Substitutions in a minibinder against a DUF3343 domain-containing protein

The target was a DUF3343 domain-containing protein from Bacillota, possibly just one domain of it. Its site spanned a helical face and neighbouring strands and loops. All structures and binding effects described here were computed, not measured.

Target sequence: MTYIIVAFSSRALAMQAQQIFARRGIPVTVINTPREADGSCGLSVRADVRYRASVMQTISSTVLRSGVKAVILMGYDQFGRKIVERI

Starting binder, 91 residues: GITITKKEFIALIKENAEEFAALGVDVDDEDEDPIVGLMQFVYNKIVVERSVDVKKLSPEVQKLLRIAYGYLMSNEEFLDGEEVTFDVELP

Structure prediction before any mutation:
Amino acid sequence: MTYIIVAFSSRALAMQAQQIFARRGIPVTVINTPREADGSCGLSVRADVRYRASVMQTISSTVLRSGVKAVILMGYDQFGRKIVERI
Amino acid sequence: GITITKKEFIALIKENAEEFAALGVDVDDEDEDPIVGLMQFVYNKIVVERSVDVKKLSPEVQKLLRIAYGYLMSNEEFLDGEEVTFDVELP
């Protein structure tokens, strides 16, 4: 299972992002930001990678754009090891 | 202000699981961080919708929601074993 993860500059913005994605029919989960996305703590939204295009379009076309710290793809290999790609 | 560690906060959240369940919050879900769940509840129901009469909740649950709101609105981080102080009221 591969995810797209969007890290936000504030916890409140991450919560706002969840509401925006929900209104657009994009299922997301609010999570603690993985260290791979940013060395500092914070909140992110996580979505199935099948929504990558919709997620990227949504952040580029809304108030979220200026508050995105990082976007990563995160998955696991056959040995359970985390595979991370910053995009 | 309210001073608490992350471990204490999580424990108190789970001790009040029945009252949170009545509010629609499942704090015993092992796949979710209960602190994130409370922040999401505060943001959605108290800040945006304003659909919860906070005064009808137990004093302990009110305190826990204040802590979650403080964490939501701050840049503070719950480091293991460290006490964090929140001095904030619910909106």
């Amino acid at each position: 299972m591969t995810y797209i993860i969007v890290a936000f500059s504030s916890r409140a913005l991450a919560m706002q992002a969840q509401q925006i994605f929900a209104r657009r029919g994009i299922p997301v989960t609010v999570i603690n930001t993985p260290r791979e996305a940013d060395g500092s703590c914070g909140l992110s939204v996580r979505a199935d990678v099948r929504y990558r295009a919709s997620v990227m379009q949504t952040i580029s076309s809304t108030v979220l754009r200026s508050g995105v710290k990082a976007v990563i793809l995160m998955g696991y290999d056959q040995f359970g090891r985390k595979i991370v790609e910053r995009i | 202000g309210i001073t608490i560690t992350k471990k204490e906060f999580i424990a108190l959240i789970k001790e009040n699981a029945e009252e949170f369940a009545a509010l629609g919050v499942d704090v015993d879900d092992e796949d979710e961080d209960p602190i994130v769940g409370l922040m999401q509840f505060v943001y959605n129901k108290i800040v945006v919708e304003r659909s919860v009469d906070v005064k009808k909740l137990s004093p302990e649950v009110q305190k826990l929601l204040r802590i979650a709101y403080g964490y939501l609105m701050s840049n503070e981080e719950f480091l293991d074993g460290e006490e964090v102080t929140f001095d904030v009221e619910l909106p």

Initially, binder helix 2 lay against target Arg11, Met15, Gln16, Gln19, Val30 and Leu43, while helix 3 and the following loop gathered around target Arg11. Each step applied binder substitutions to the template, the best design so far, and was judged against it.

1. The Glu49→Asp + Asn75→Asp variant showed better predicted binding and became the template. Position 49, in helix 2, had no stable contact before or after, and loop position 75 still only grazed target Arg11. Ser74 gained another hydrogen bond to that arginine, and the added negative charge nearby may have helped.

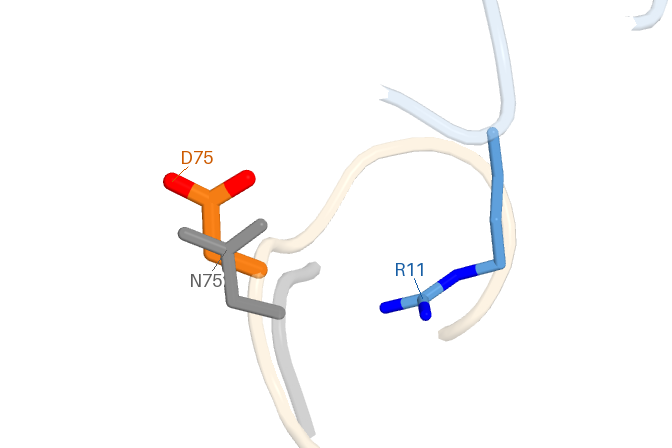
Asn75→Asp beside target Arg11, with the old side chain gray, the new one orange and the target blue. Throughout, dashed lines are the polar contacts of just the one model drawn; the discussion ignores those that don't recur across predictions.

2. Tyr43→Val + Phe78→Val + Leu79→Tyr gave what was likely a far poorer binder. No reliable pose emerged. Tyr43 in helix 2 had covered target Met15, Gln16 and Gln19, whereas the two loop residues had only brushed target Cys41. Valine was probably too short to replace the ring.

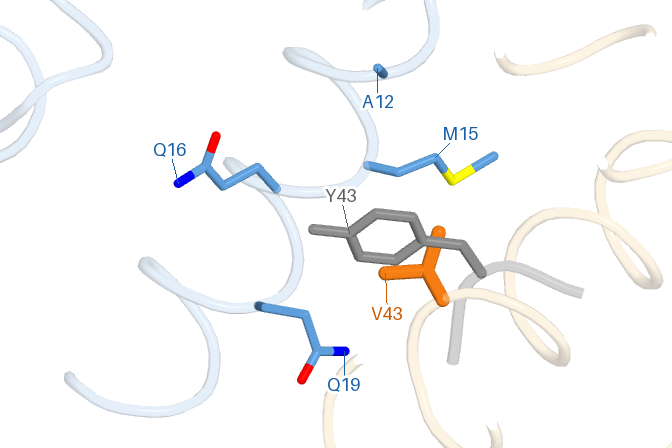
Tyr43→Val with target Ala12, Met15, Gln16 and Gln19.

3. There was reason to expect that Tyr43→Gln + Tyr71→Glu made binding much weaker. The binder could not be placed confidently. Tyr71 in helix 3 had packed against target Arg11, so two broad aromatic contact surfaces gave way to flexible polar chains at once.

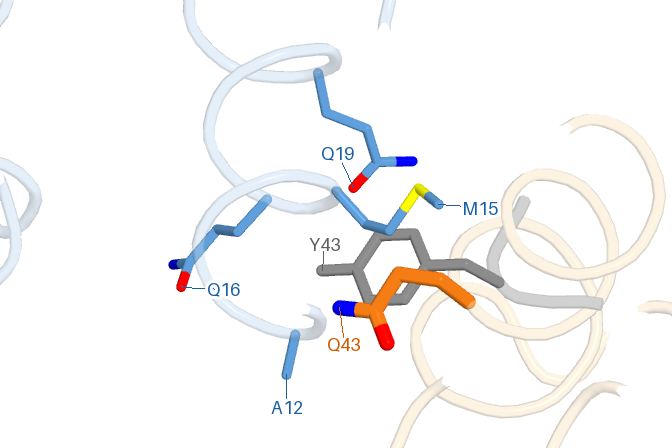
Tyr43→Gln with target Ala12, Met15, Gln16 and Gln19.

4. The predicted effect of Glu76→Asp + Phe78→His on binding was a reduction. Loop position 76 lost its backbone hydrogen bond to target Arg11, and position 78 its faint touch on target Cys41. Ser74 also lost a bond to the arginine and Glu77 left the cysteine, suggesting a loosened loop.

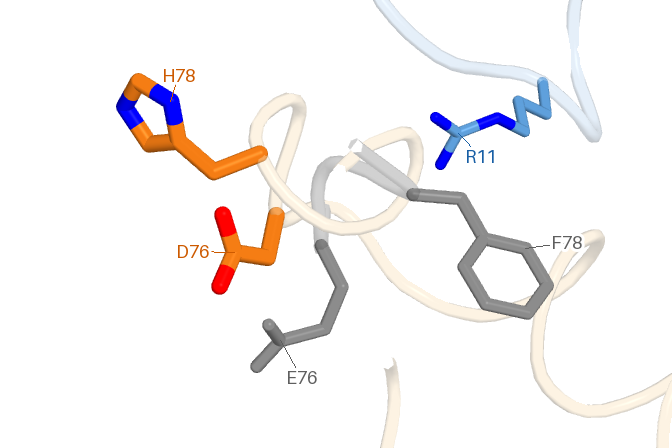
Glu76→Asp + Phe78→His near target Arg11.

5. Given Gln40→Asn + Glu76→Met + Leu79→Ala, the variant was expected to fall short of the template. Asn40 in helix 2 still packed on target Met15, and Met76 kept the backbone bond to target Arg11. Only the marginal contact of position 79 with target Cys41 vanished, so removing a negative charge near the arginine may have mattered more.

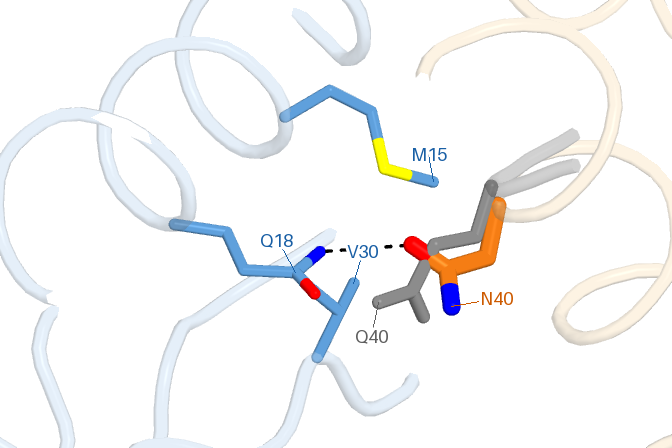
Gln40→Asn with target Met15, Gln18 and Val30.

6. The Gln40→Val + Glu77→Pro variant showed better modelled binding and was carried forward. Val40 reached target Val30 as well as Met15, plausibly suiting that nonpolar patch better than an amide. Pro77 kept the contact with target Cys41 and may have stiffened the loop. Val48 and Asp75 gained packing on target Gln19 and Ser10 respectively, although Ser74 lost its extra bond.

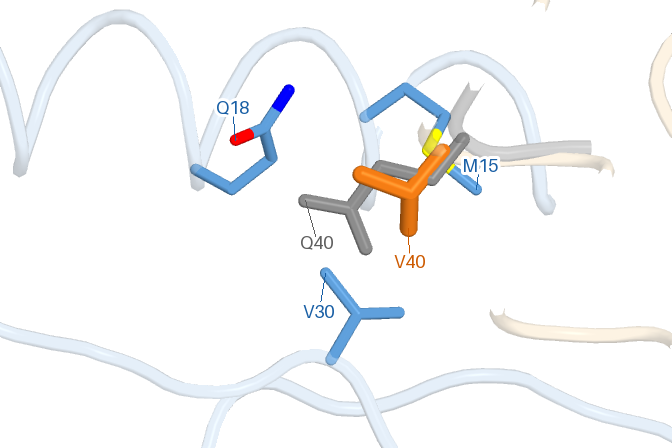
Gln40→Val with target Met15, Gln18 and Val30.

7. Asp33→Asn + Asn44→Gly yielded a much poorer binder in the prediction. Loop residue Asp33 had hydrogen-bonded to target Asn32, and Asn44 in helix 2 to target Gln18 and Gln19. All these bonds disappeared. Glycine offered no side chain and may also have destabilised the helix.

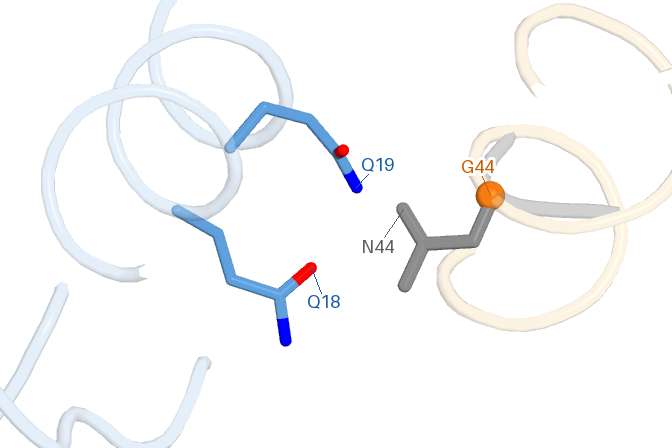
Asn44→Gly with target Gln18 and Gln19.

8. Tyr71→Leu + Asp75→Phe + Glu76→Asp was expected to make binding much weaker. The pose became uncertain. All three original residues had hydrogen-bonded to target Arg11, Asp75 to its backbone. Losing a ring and a negative charge around that arginine was a plausible cause.

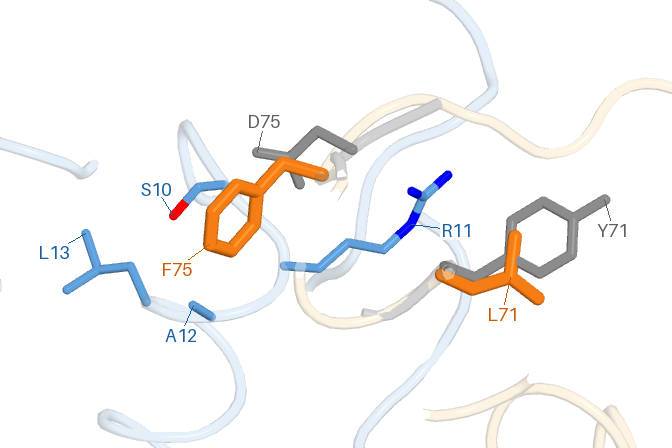
Asp75→Phe + Tyr71→Leu, with the variant laid onto the earlier pose, beside target Ser10, Arg11, Ala12 and Leu13.

9. The computed effect of Val40→Trp + Val48→Thr was a reduction in binding. Thr48 in helix 2 added a hydrogen bond to its packing on target Gln19. However, Trp40 kept only target Met15, losing Val30, and binder Leu72 came off that methionine. The indole was perhaps too bulky.

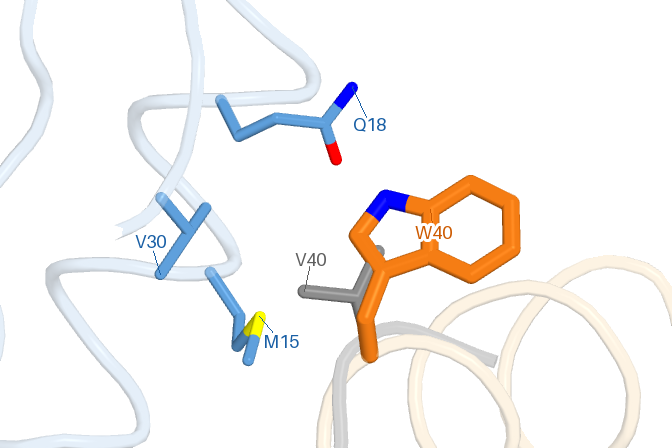
Val40→Trp with target Met15, Gln18 and Val30.

10. With Tyr71→Glu + Pro77→His, binding was predicted to fall far below the template's. Glu71 formed a salt bridge with target Arg11, but His77 left target Cys41 and the pose shifted. Asp33, Val36 and Met39 lost their contacts with target Asn32, Val30 and Leu43 respectively. The new contacts apparently could not repay those losses.

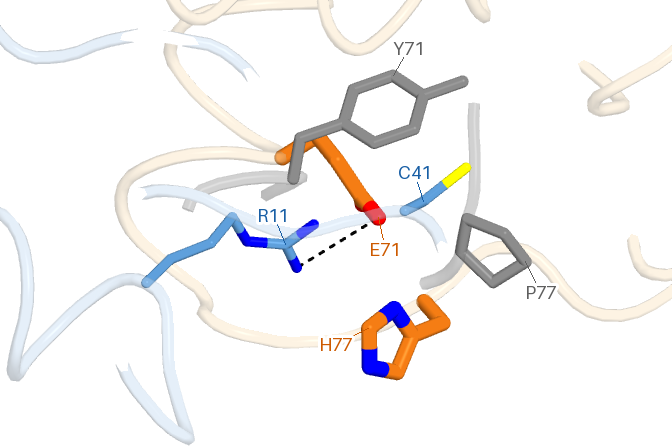
Tyr71→Glu + Pro77→His with target Arg11 and Cys41.

11. The Glu32→Gln + Arg66→Lys + Phe78→Trp variant showed better predicted binding and became the template. Loop position 32, previously without a stable contact, now hydrogen-bonded to the backbone of target Val30. An amide can donate such a bond, which a carboxylate cannot. Val36 also gained packing on target Leu43. Position 66, in helix 3, and position 78 made no lasting contact before or after, leaving their contribution unclear.

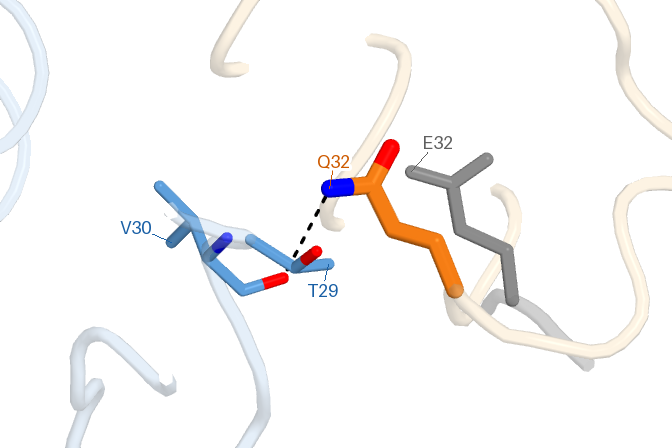
Glu32→Gln with target Thr29 and Val30.

12. Tyr43→Lys + Pro77→Gly likely produced a far poorer binder. No dependable pose was found. Lysine lacked the flat ring that had covered target Met15, Gln16 and Gln19, and glycine may have slackened the loop where proline had met target Cys41.

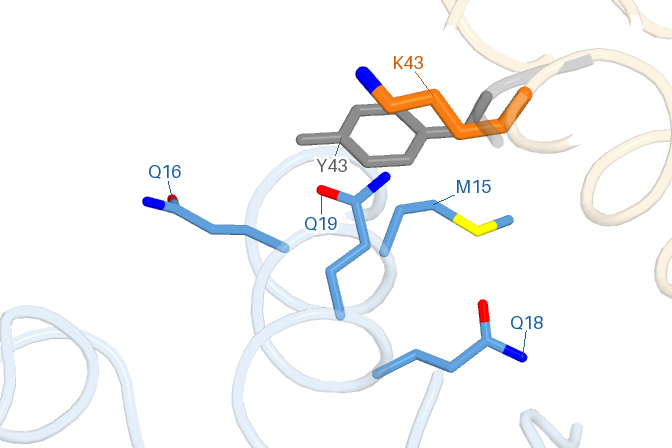
Tyr43→Lys with target Met15, Gln16, Gln18 and Gln19.

13. There was reason to expect much weaker binding from Val48→Gln + Ser74→Trp. Position 48 merely traded a light touch on target Gln19 for one on Gln18, while position 74 lost its backbone bond to target Arg11. The pose shifted, breaking the hydrogen bonds of binder Gln32 and Asp33. The loop may have had no room for tryptophan.

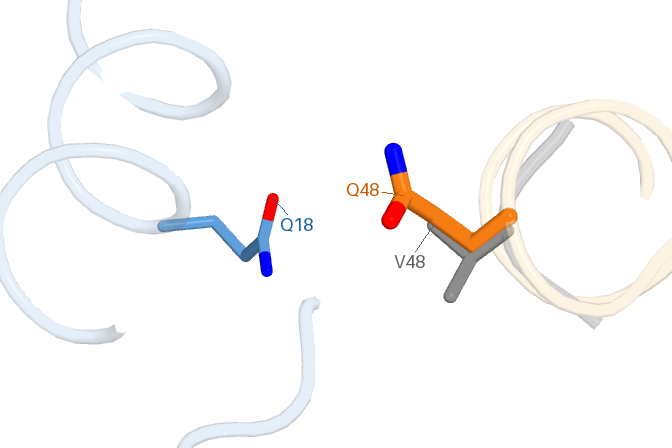
Val48→Gln near target Gln18, with the old binder laid onto the new pose.

14. The modelled effect of Leu72→Tyr + Asp75→Phe + Glu76→Arg was a large reduction in binding. Tyr72 in helix 3 added target Ala12 to leucine's contacts with Arg11 and Met15, but Met39 came off target Arg11 and Tyr43 off target Gln16. Positions 75 and 76 kept their contacts, yet losing two acids and adding a positive charge probably disfavored the target arginine.

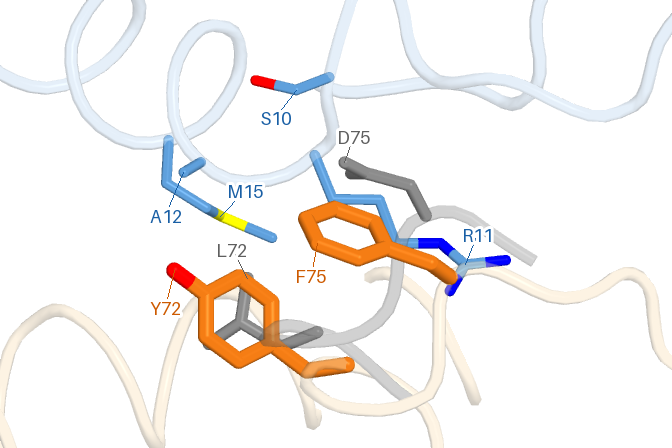
Leu72→Tyr + Asp75→Phe with target Ser10, Arg11, Ala12 and Met15.

15. Given Tyr43→Asn + Leu72→Glu + Glu76→Gln, the variant was expected to fall well short of the template. Of the earlier target contacts, Asn43 retained only Met15 and Glu72 only Arg11. Gln76 kept its backbone bond to the arginine, but Ser74 did not. Polar side chains probably made a poor cover for the methionine.

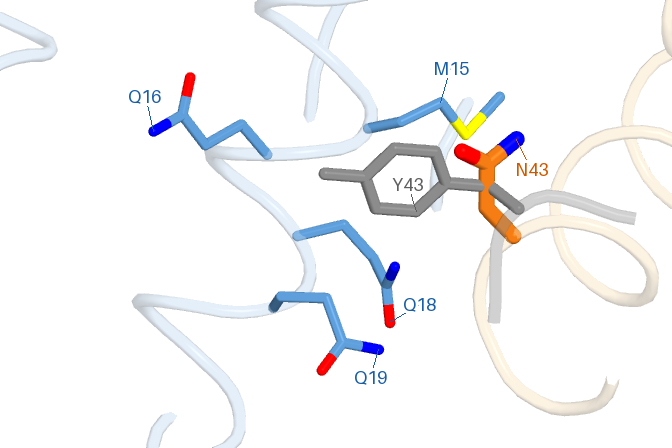
Tyr43→Asn with target Met15, Gln16, Gln18 and Gln19.

16. The Val40→Leu + Leu72→Phe variant showed far poorer computed binding. Both larger residues kept their contacts, with Leu40 adding target Gln18 and Phe72 adding target Ala12. Yet Gln32 and Ser74 lost their hydrogen bonds, and Val36 left target Leu43. Extra bulk in the centre may have pried the edges apart.

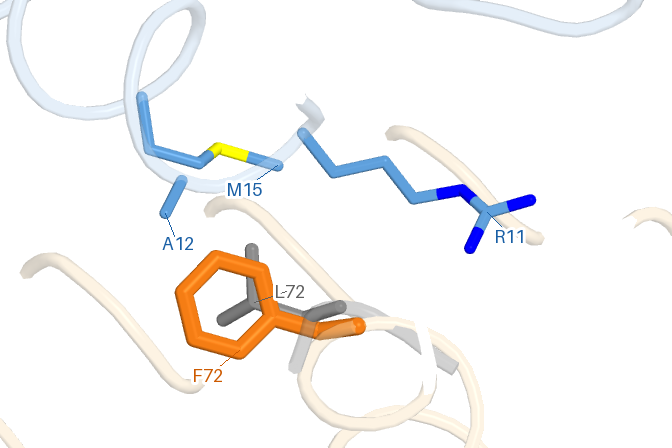
Leu72→Phe with target Arg11, Ala12 and Met15.

17. Asp31→Lys + Asn44→Thr + Asp75→Lys gave what was likely a poorer binder. Thr44 lost asparagine's hydrogen bonds to target Gln18 and Gln19, and Tyr71 lost one to target Arg11. Loop residue Asp31 had grazed target Arg46, which Lys31 no longer did, while Lys75 stayed near target Arg11. Both charge reversals may have introduced repulsion.

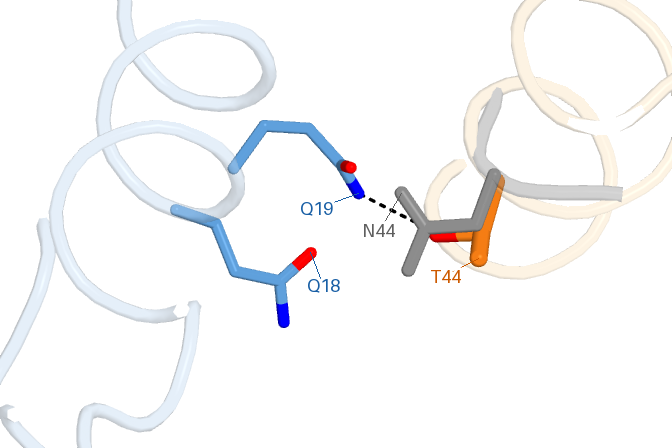
Asn44→Thr with target Gln18 and Gln19.

18. Asn44→Tyr + Glu76→Asp was expected to weaken binding greatly. Tyr44 gave up the bond to target Gln18 but bonded to the target backbone at Met15 and engaged Gln19, while Asp76 kept its backbone bond to target Arg11. Asp33, Val36 and Tyr43 lost contacts with target Asn32, Leu43 and Gln16 respectively, suggesting that the ring disturbed the seating of helix 2.

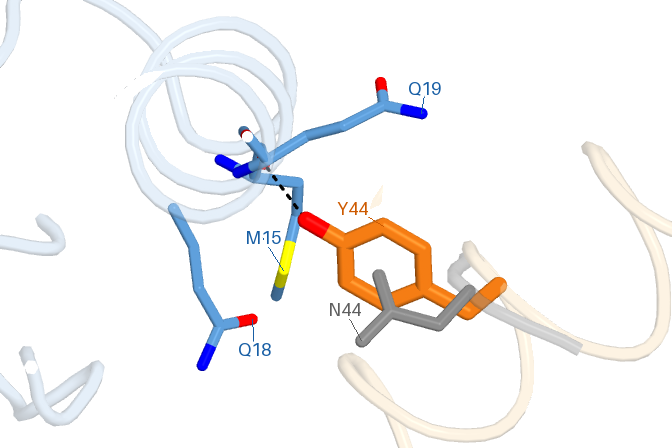
Asn44→Tyr with target Met15, Gln18 and Gln19.

The best design overall came from step 11 and also carried the substitutions of steps 1 and 6. It was predicted to bind far better than the starting binder, with a confidently modelled interface.

Final binder: GITITKKEFIALIKENAEEFAALGVDVDDEDQDPIVGLMVFVYNKIVVDRSVDVKKLSPEVQKLLKIAYGYLMSDEPWLDGEEVTFDVELP

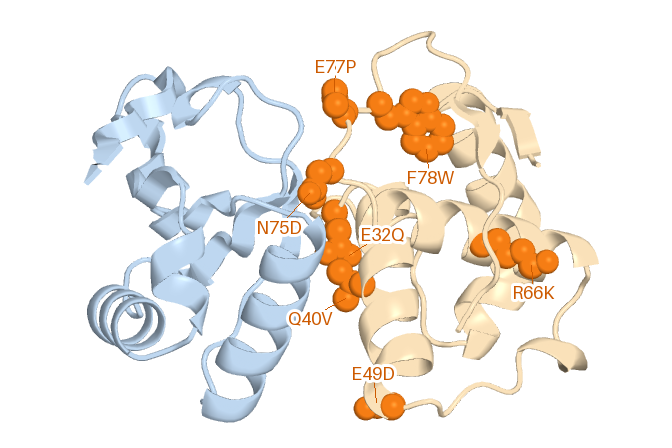
The final complex, with the target pale blue, the binder pale orange and side chains that differ from the start as orange spheres.

Since substitutions always came in groups, individual roles remained inferences. The predictions favored a snug nonpolar core of binder Val36, Met39, Val40 and Leu72 over target Met15, Val30 and Leu43, with the ring of Tyr43 spanning target Met15, Gln16 and Gln19. Around target Arg11 they favored Tyr71, backbone hydrogen bonds from Ser74 and Glu76, and acidic side chains at 75 and 76, with Pro77 against target Cys41. At the edges they favored polar partners: Gln32 for the backbone of target Val30, Asp33 for target Asn32, and Asn44 for target Gln18 and Gln19. They disfavored replacing either interface tyrosine or Asn44, enlarging Val40, Leu72 or Ser74, and placing positive charge near the target's arginines.